The target is the type I-E CRISPR-associated protein Cse2/CasB from Pyramidobacter.

Target sequence: MWIVAEKEEGKQVNEEKKKELPELVKRLPNTCQRTLLKRCAGRSLTDSVKALGAYFALKPDHVTPWQEERHFAVVSLYCLWKDDERGSQFPLEECLRCVKESESLDHHVMTLLDSRWDEHNDLFQAKLYRLVQLVKSRAQGFSPDFARLYQDLLYWDHPDRFIQKRWARVYFNENTDNQTEEEE

Starting minibinder sequence: SNYYNFSPEGIIAEILSIEDPEKALEYVNWYLKNLELIGLDTPEFREILEEMKKEIEEKIKASQ

Co-folded model of the target and the binder:
Amino acid sequence: MWIVAEKEEGKQVNEEKKKELPELVKRLPNTCQRTLLKRCAGRSLTDSVKALGAYFALKPDHVTPWQEERHFAVVSLYCLWKDDERGSQFPLEECLRCVKESESLDHHVMTLLDSRWDEHNDLFQAKLYRLVQLVKSRAQGFSPDFARLYQDLLYWDHPDRFIQKRWARVYFNENTDNQTEEEE
Amino acid sequence: SNYYNFSPEGIIAEILSIEDPEKALEYVNWYLKNLELIGLDTPEFREILEEMKKEIEEKIKASQ
């Protein structure tokens, strides 16, 4: 019926949903920085010594030390695209729906949604990287909204699982009959 | 597409809206553990959450 309640003023808990997202990087990566950072995709900041200089050159002031591992995880994925390759940006779960070719992707998406960041975060980052790589290889003219992905990761482990519910609603949404959900 | 950026007031309202005190306790404990991660760690807000936690724990005891 009405998305209006969540898009307008009905925001007891989520009062600031419509605010502009904080910038993900304080400047666009140069070629060297992007190359170093994309090589770290799927790995932690702690294990990425060679990329530290590139990372901290791009880190905005709003990112605190407590947030750095999650922010780094997303910045390294962001660097998989050159700036002229990004096209239009959409939530990652929407990108995944758009590039789905078989139900095998469904299993990988569900595996990520069942995961917690605090579990064993290296395993989480590898699962996320796999999905983002698939988008990179298949998407034409669009890429993930990485600023939004970063915010999703900050709240990933919230007990309401509201991030995972939203991803599922978008990724598994409707049109199953229209898509010919053929298997691979 | 909506984006979320929780405020202390919004989080307090969320917790107060939860009827099941065991669920409310789970939420308040998550926020206490994660205030630094989500960028909301101030002594004032932490004190409010600790007070809410005590009140919720008393409700759980009273219902046992």

Every structure and outcome here is a computed prediction, with no measured affinity behind it.

## Variant 1

We begin with Glu14→Leu + Glu26→Phe + Glu36→Val, using the starting binder as our template. Glu14, in the first helix, grazes the target's His158. In the second helix, Glu26 rests against target Pro159 and Glu36 against target Trp66.

This variant is far inferior by the score. Phe26 and Val36 keep the same partners, while Leu14 just brushes target Asp160. Removing three negative charges may matter, but the contacts do not explain the drop.

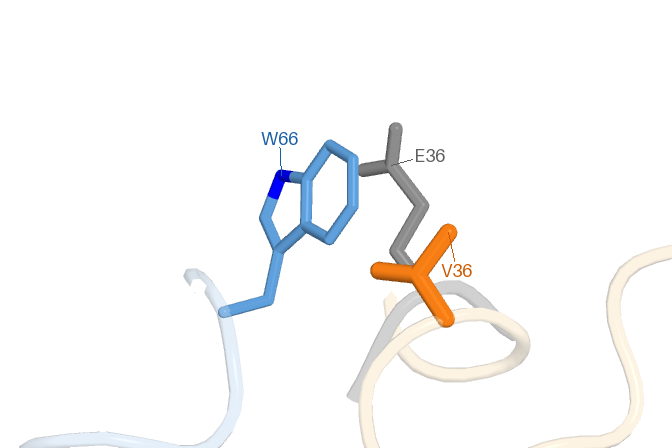
Glu36→Val beside target Trp66, with the old side chain in gray, the new one in orange and the target in blue. In every panel, a dashed line is a polar contact in that particular model; the discussion ignores those that don't recur across predictions.

## Variant 2

Next comes Tyr31→Phe + Ile38→Trp, both in the second helix. Tyr31 lies against the target's His158 and hydrogen-bonds to it, and Ile38 leans on target Tyr155.

By the score, the pair is far inferior to the template. Phe31, lacking the hydroxyl, leaves His158. Trp38 stays on Tyr155 and hydrogen-bonds to the target's Leu154 backbone, but the binder moves and its Phe6 loses target Phe162. Either the missing hydroxyl or the added bulk could be responsible.

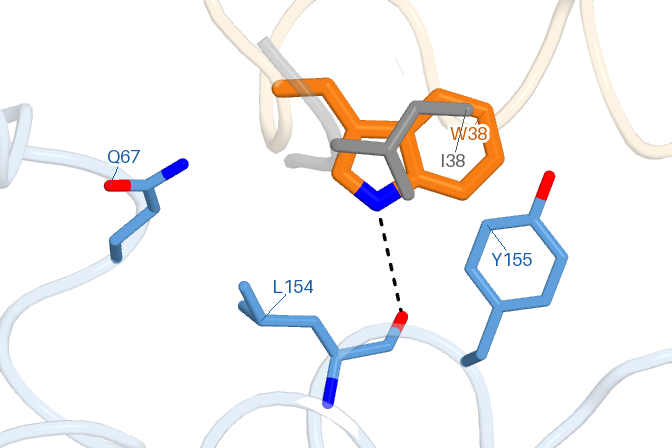
Ile38→Trp with target Gln67, Leu154 and Tyr155.

## Variant 3

Now consider Tyr4→Gln + Glu26→Tyr + Trp30→Lys. Tyr4, in the binder's opening loop, touches target Gln151 and hydrogen-bonds to Asp152. Glu26 meets target Pro159. Trp30 spreads across target Tyr155, Asp157, His158 and Pro159, hydrogen-bonding to the Asp157 backbone.

The result is far inferior by the score, and the binder cannot be placed reliably. A flexible lysine probably cannot replace the broad tryptophan ring, although the other substitutions may contribute.

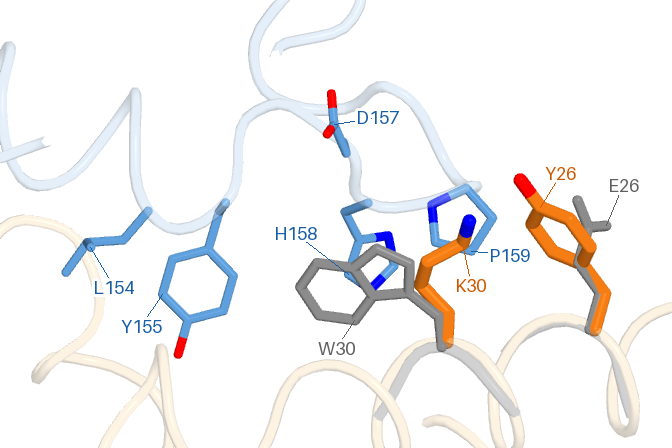
Trp30→Lys + Glu26→Tyr, laid onto the template's pose, with target Leu154, Tyr155 and Asp157 through Pro159.

## Variant 4

Here we have Asn2→Phe + Tyr31→Asp. Asn2, in the opening loop, lies against target Lys17, while Tyr31 gives target His158 both a ring and a hydrogen bond.

The score marks this one as far inferior. The binder repositions, Phe2 settles against target Arg148, and Asp31 hardly reaches His158. Aspartate can accept hydrogen bonds, but it is probably too short to stand in for tyrosine.

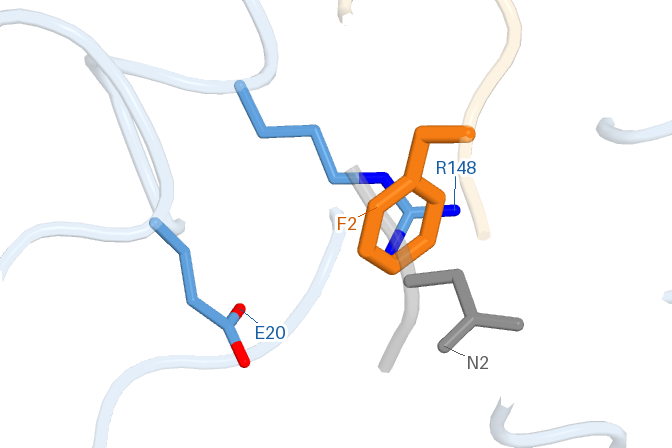
Asn2→Phe near target Glu20 and Arg148, with the old binder laid onto the new pose.

## Variant 5

Take Tyr3→Asn + Tyr31→Leu + Glu36→Met. On the target, the loop residue Tyr3 contacts Leu21, Arg148 and Gln151, Tyr31 holds His158, and Glu36 touches Trp66.

We get a variant far inferior by the score. Met36 keeps Trp66, but Asn3 only skims target Arg166 and Leu31 finds no lasting partner. As the binder shifts, its Tyr27 loses target Pro159 and a hydrogen bond to Asp160. Tyr31 may help seat its neighbors, though it is not changed alone.

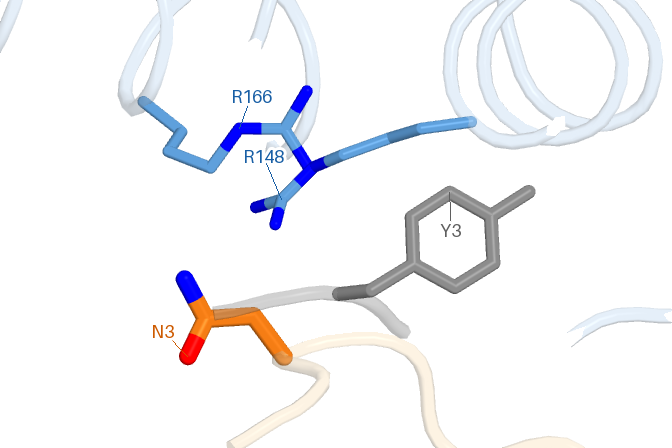
Tyr3→Asn with target Arg148 and Arg166, the old binder laid onto the new pose.

## Variant 6

The substitutions are Glu14→Phe + Trp30→Gln. Glu14 is at the fringe of target His158, whereas Trp30 covers Tyr155 and Asp157 through Pro159.

Against the template, this is far inferior by the score, with no dependable binding arrangement. Glutamine can donate a hydrogen bond, as tryptophan does, but offers much less surface. That loss is the likelier cause.

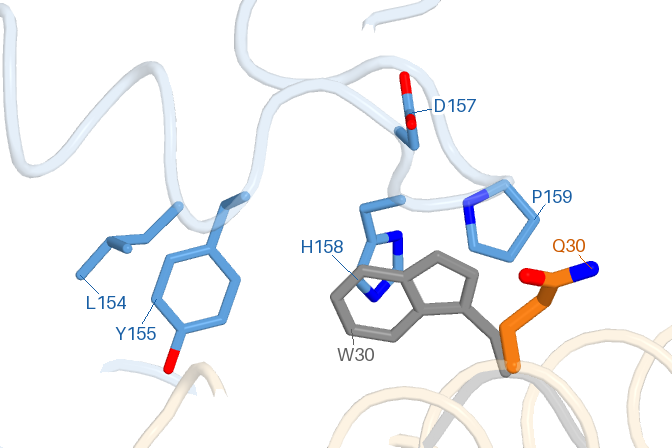
Trp30→Gln, laid onto the template's pose, with target Leu154, Tyr155 and Asp157 through Pro159.

## Variant 7

We turn to Asn2→Lys + Trp30→Thr + Leu37→His. Asn2 touches target Lys17, and Trp30 spans the patch around target His158. Leu37, in the second helix, nestles among target Gln67, Arg70 and Leu154, with a backbone hydrogen bond to Gln67.

The combination proves far inferior by the score, and its position on the target is uncertain. All three Trp30 replacements share this behavior, which suggests that the ring anchors the binder. A more polar residue at 37 may add to the cost.

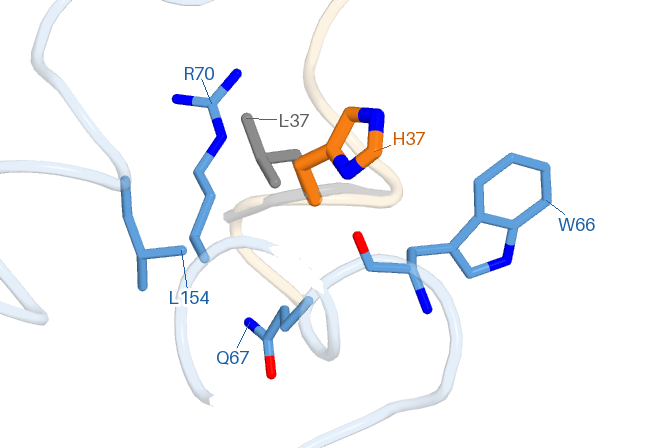
Leu37→His, laid onto the template's pose, with target Trp66, Gln67, Arg70 and Leu154.

## Variant 8

In Tyr31→Phe + Leu37→Met, the residues replaced are the partner of target His158 and the leucine beside target Gln67, Arg70 and Leu154.

Chemically these are modest changes, yet the variant is far inferior by the score. No trustworthy pose emerges. Both Phe31 variants have fared poorly, hinting that the tyrosine hydroxyl matters, although neither isolates it.

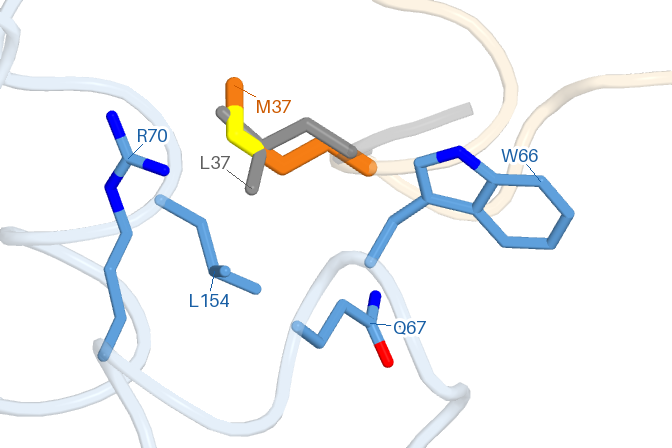
Leu37→Met with target Trp66, Gln67, Arg70 and Leu154.

## Variant 9

Consider Ala13→Lys + Ser17→Gly + Ile18→Met. Ala13 and Ser17 belong to the first helix and Ile18 to the following loop, and none is in sustained contact with the target.

This variant is superior by the score and becomes the template. The new residues have no steady partners either, so their contacts cannot explain the gain. The binder does sit differently, perhaps because the end of the helix has changed.

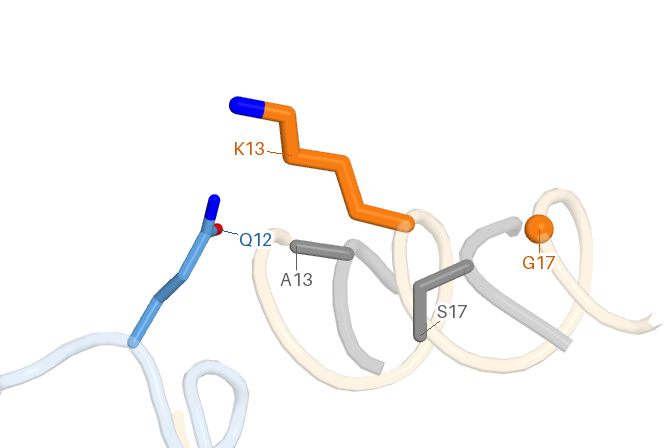
Ala13→Lys + Ser17→Gly with target Gln12.

## Variant 10

On that template we make Asn5→Ala + Glu14→Val + Leu37→Met. The loop residue Asn5 touches target Lys19, and Glu14 now has no regular partner. Leu37 still lies among target Gln67, Arg70 and Leu154.

By the score the variant is inferior. Ala5 keeps Lys19, and Val14 brushes target Val13. In the altered pose, Met37 retains Arg70, Leu154 and the backbone hydrogen bond but no longer packs against Gln67. Leucine's branched shape may fill this spot better.

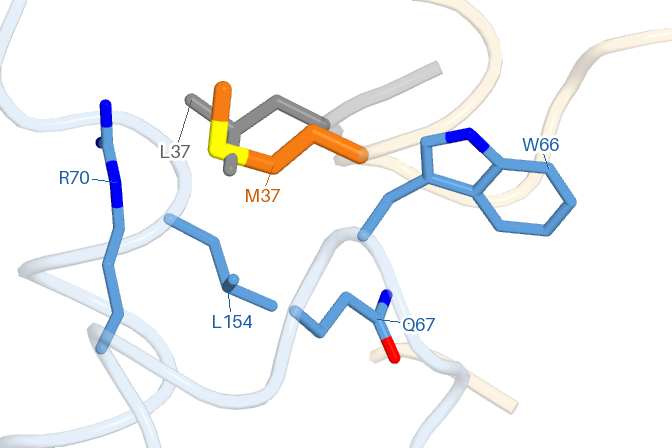
Leu37→Met among target Trp66, Gln67, Arg70 and Leu154.

## Variant 11

Next is Glu14→Asp + Leu37→Ala. Glu14 has no stable target contact, while Leu37 reaches target Gln67, Arg70 and Leu154.

The score finds it far inferior. Asp14 remains unengaged, and Ala37 touches only Gln67, without the backbone hydrogen bond. The binder moves, bringing its Glu36 against target Thr64, but a methyl group probably leaves too much of leucine's space empty.

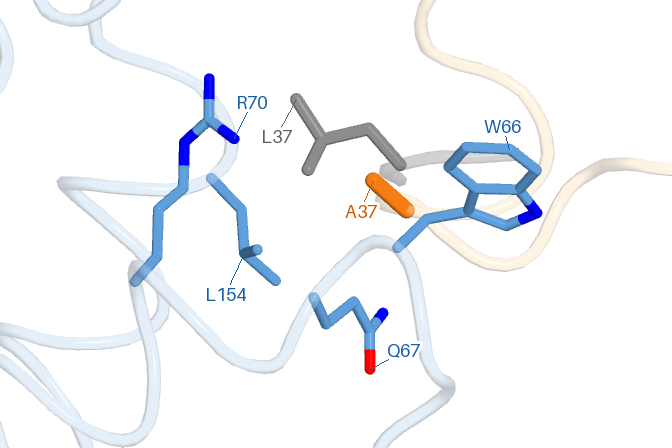
Leu37→Ala with target Trp66, Gln67, Arg70 and Leu154.

## Variant 12

Now we try Leu16→Arg + Lys23→Arg, in the first and second helices respectively. Neither original residue holds a contact with the target.

The pair is superior by the score, so both pass into the template. The pose adjusts, and Arg23 forms a salt bridge with target Asp160, while Arg16 has no steady partner. Arginine's reach and broad charged head plausibly suit this acidic loop, though we cannot separate the two substitutions.

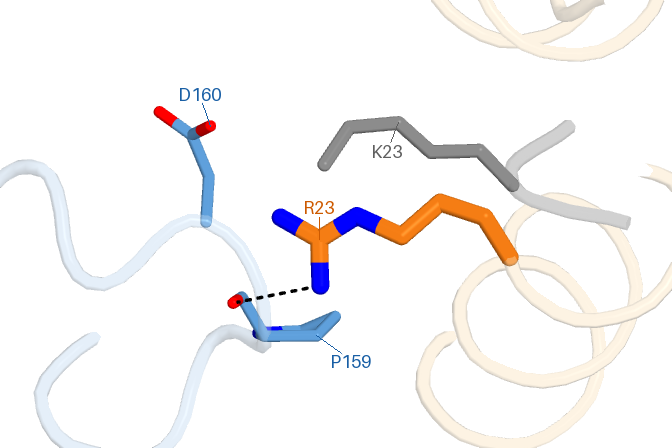
Lys23→Arg beside target Pro159 and Asp160.

## Variant 13

Here the substitutions are Ser1→Asp + Tyr4→Met + Leu37→Tyr. Ser1 is free at the binder's tip. Tyr4 now contacts target Gln151, Asp152, Tyr155, Phe162 and Ile163, hydrogen-bonding to Asp152, Arg166 and, through the backbone, Tyr155. Leu37 keeps its place by target Leu154.

This one comes out far inferior by the score. The binder shifts, Asp1 grazes Arg166, and Met4 retains only Phe162. Tyr37 keeps the backbone bond to target Gln67 but packs against Trp66 instead. Losing the ring at 4 and enlarging 37 are both plausible costs.

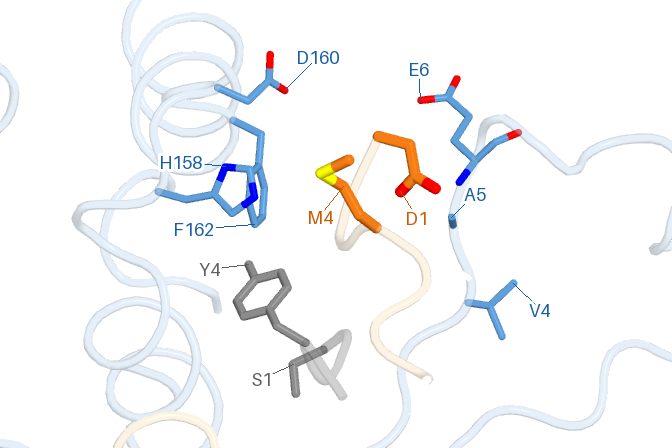
Tyr4→Met + Ser1→Asp near target Val4, Ala5, Glu6, His158, Asp160 and Phe162, with the old binder laid onto the new pose.

## Variant 14

We come to Tyr3→Pro + Glu36→Asp. In this template, Tyr3 rests on target Lys19 and Leu21, and Glu36 both touches and hydrogen-bonds to target Trp66.

Superior by the score, this variant takes over as the template. Pro3 has no lasting contact, and Asp36 only skims target Thr64 and Trp66. The binder resettles with its Phe6 and Tyr31 against target His158, although Tyr4 leaves target Asp152, the Arg23 salt bridge disappears and Glu14 approaches the like-charged Asp160. Proline may stiffen the loop, and better packing around His158 may outweigh the losses.

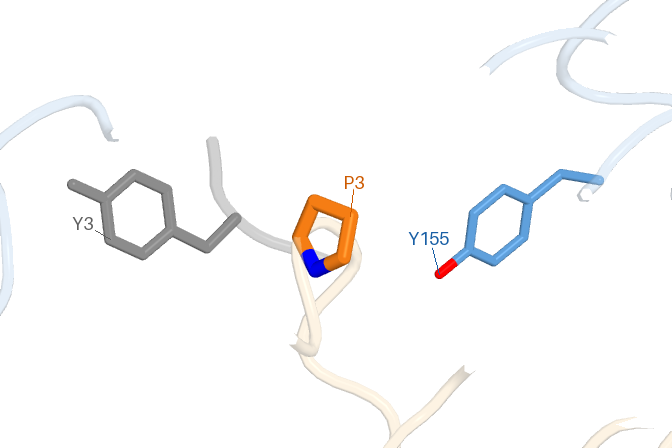
Tyr3→Pro with target Tyr155, the old binder laid onto the new pose.

## Variant 15

Take Lys33→Pro + Glu51→Arg + Glu57→Leu. Lys33, in the second helix, forms a salt bridge with target Asp118. The two glutamates, in the third helix, do not engage the target.

The outcome is far inferior by the score. None of the new residues finds a steady partner. The shifted binder regains hydrogen bonds through Trp30, Asp36 and Leu37, but its Phe6 leaves target His158 and its Arg23 loses a bond to the target's Pro159 backbone. The missing salt bridge probably matters, and proline may also distort the helix.

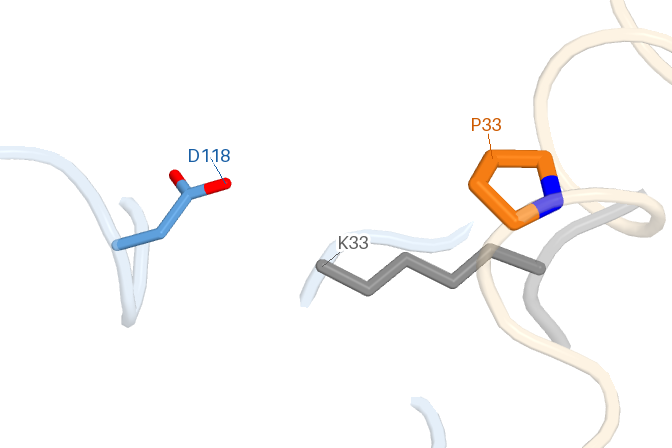
Lys33→Pro beside target Asp118.

## Variant 16

With Lys33→Val + Ile38→Met, we replace the partner of target Asp118 and a residue lying against target Tyr155.

By the score, this is far inferior to the template. Val33 makes no sustained contact, while Met38 touches target Leu154 as well as Tyr155. The binder moves and its Tyr4 gains partners, but Phe6 and Tyr31 stop packing against target His158, and Trp30 leaves Tyr155. Both Lys33 replacements remove the salt bridge, making it a likely shared cause.

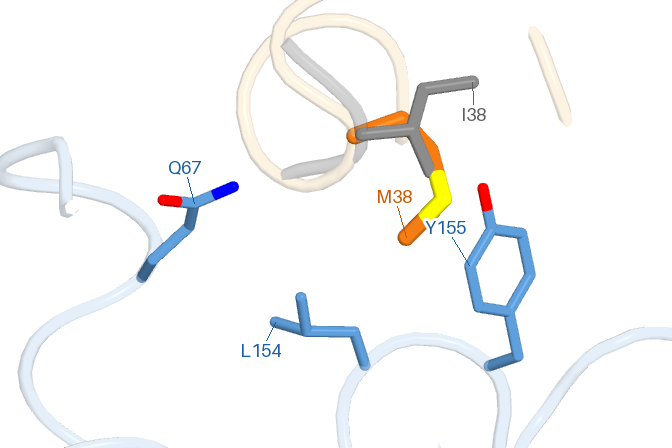
Ile38→Met with target Gln67, Leu154 and Tyr155, the old binder laid onto the new pose.

## What the target asks of a binder

The best design is variant 14, far superior to the start by the score and with a confidently predicted interface. It carries Tyr3→Pro + Ala13→Lys + Leu16→Arg + Ser17→Gly + Ile18→Met + Lys23→Arg + Glu36→Asp.

Final sequence: SNPYNFSPEGIIKEIRGMEDPERALEYVNWYLKNLDLIGLDTPEFREILEEMKKEIEEKIKASQ

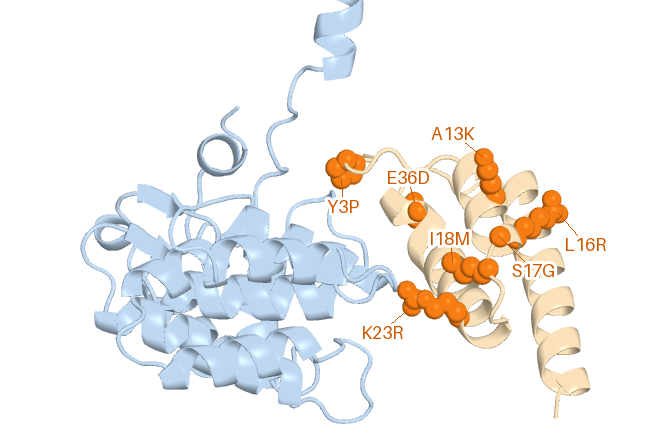
The whole final complex, with the target pale blue, the binder pale orange and the side chains that differ from the start as orange spheres.

The predictions favor aromatic side chains around the target's stretch from Tyr155 to Phe162. The binder's Trp30 covers Tyr155 and Asp157 through Pro159. Its Tyr27 and Tyr31 combine ring packing with hydrogen bonds to Asp160 and His158 respectively, while its Tyr4 and Phe6 lie against Tyr155 and Phe162.

Beside these rings, the models prefer branched aliphatic residues, with the binder's Leu37 on target Leu154 and Tyr155 and its Ile38 on Tyr155. At the edges they favor charged residues: Lys33 pairs with target Asp118, Arg23 hydrogen-bonds to the target's Pro159 backbone, and Glu26 rests against that proline.

Since substitutions always came in groups, the lessons for single positions remain inferences. The predictions argue against shrinking Trp30, replacing Tyr4 or Tyr31, reshaping Leu37 or Ile38, and removing the charge at 33. They instead favor keeping these residues and adjusting the binder around them.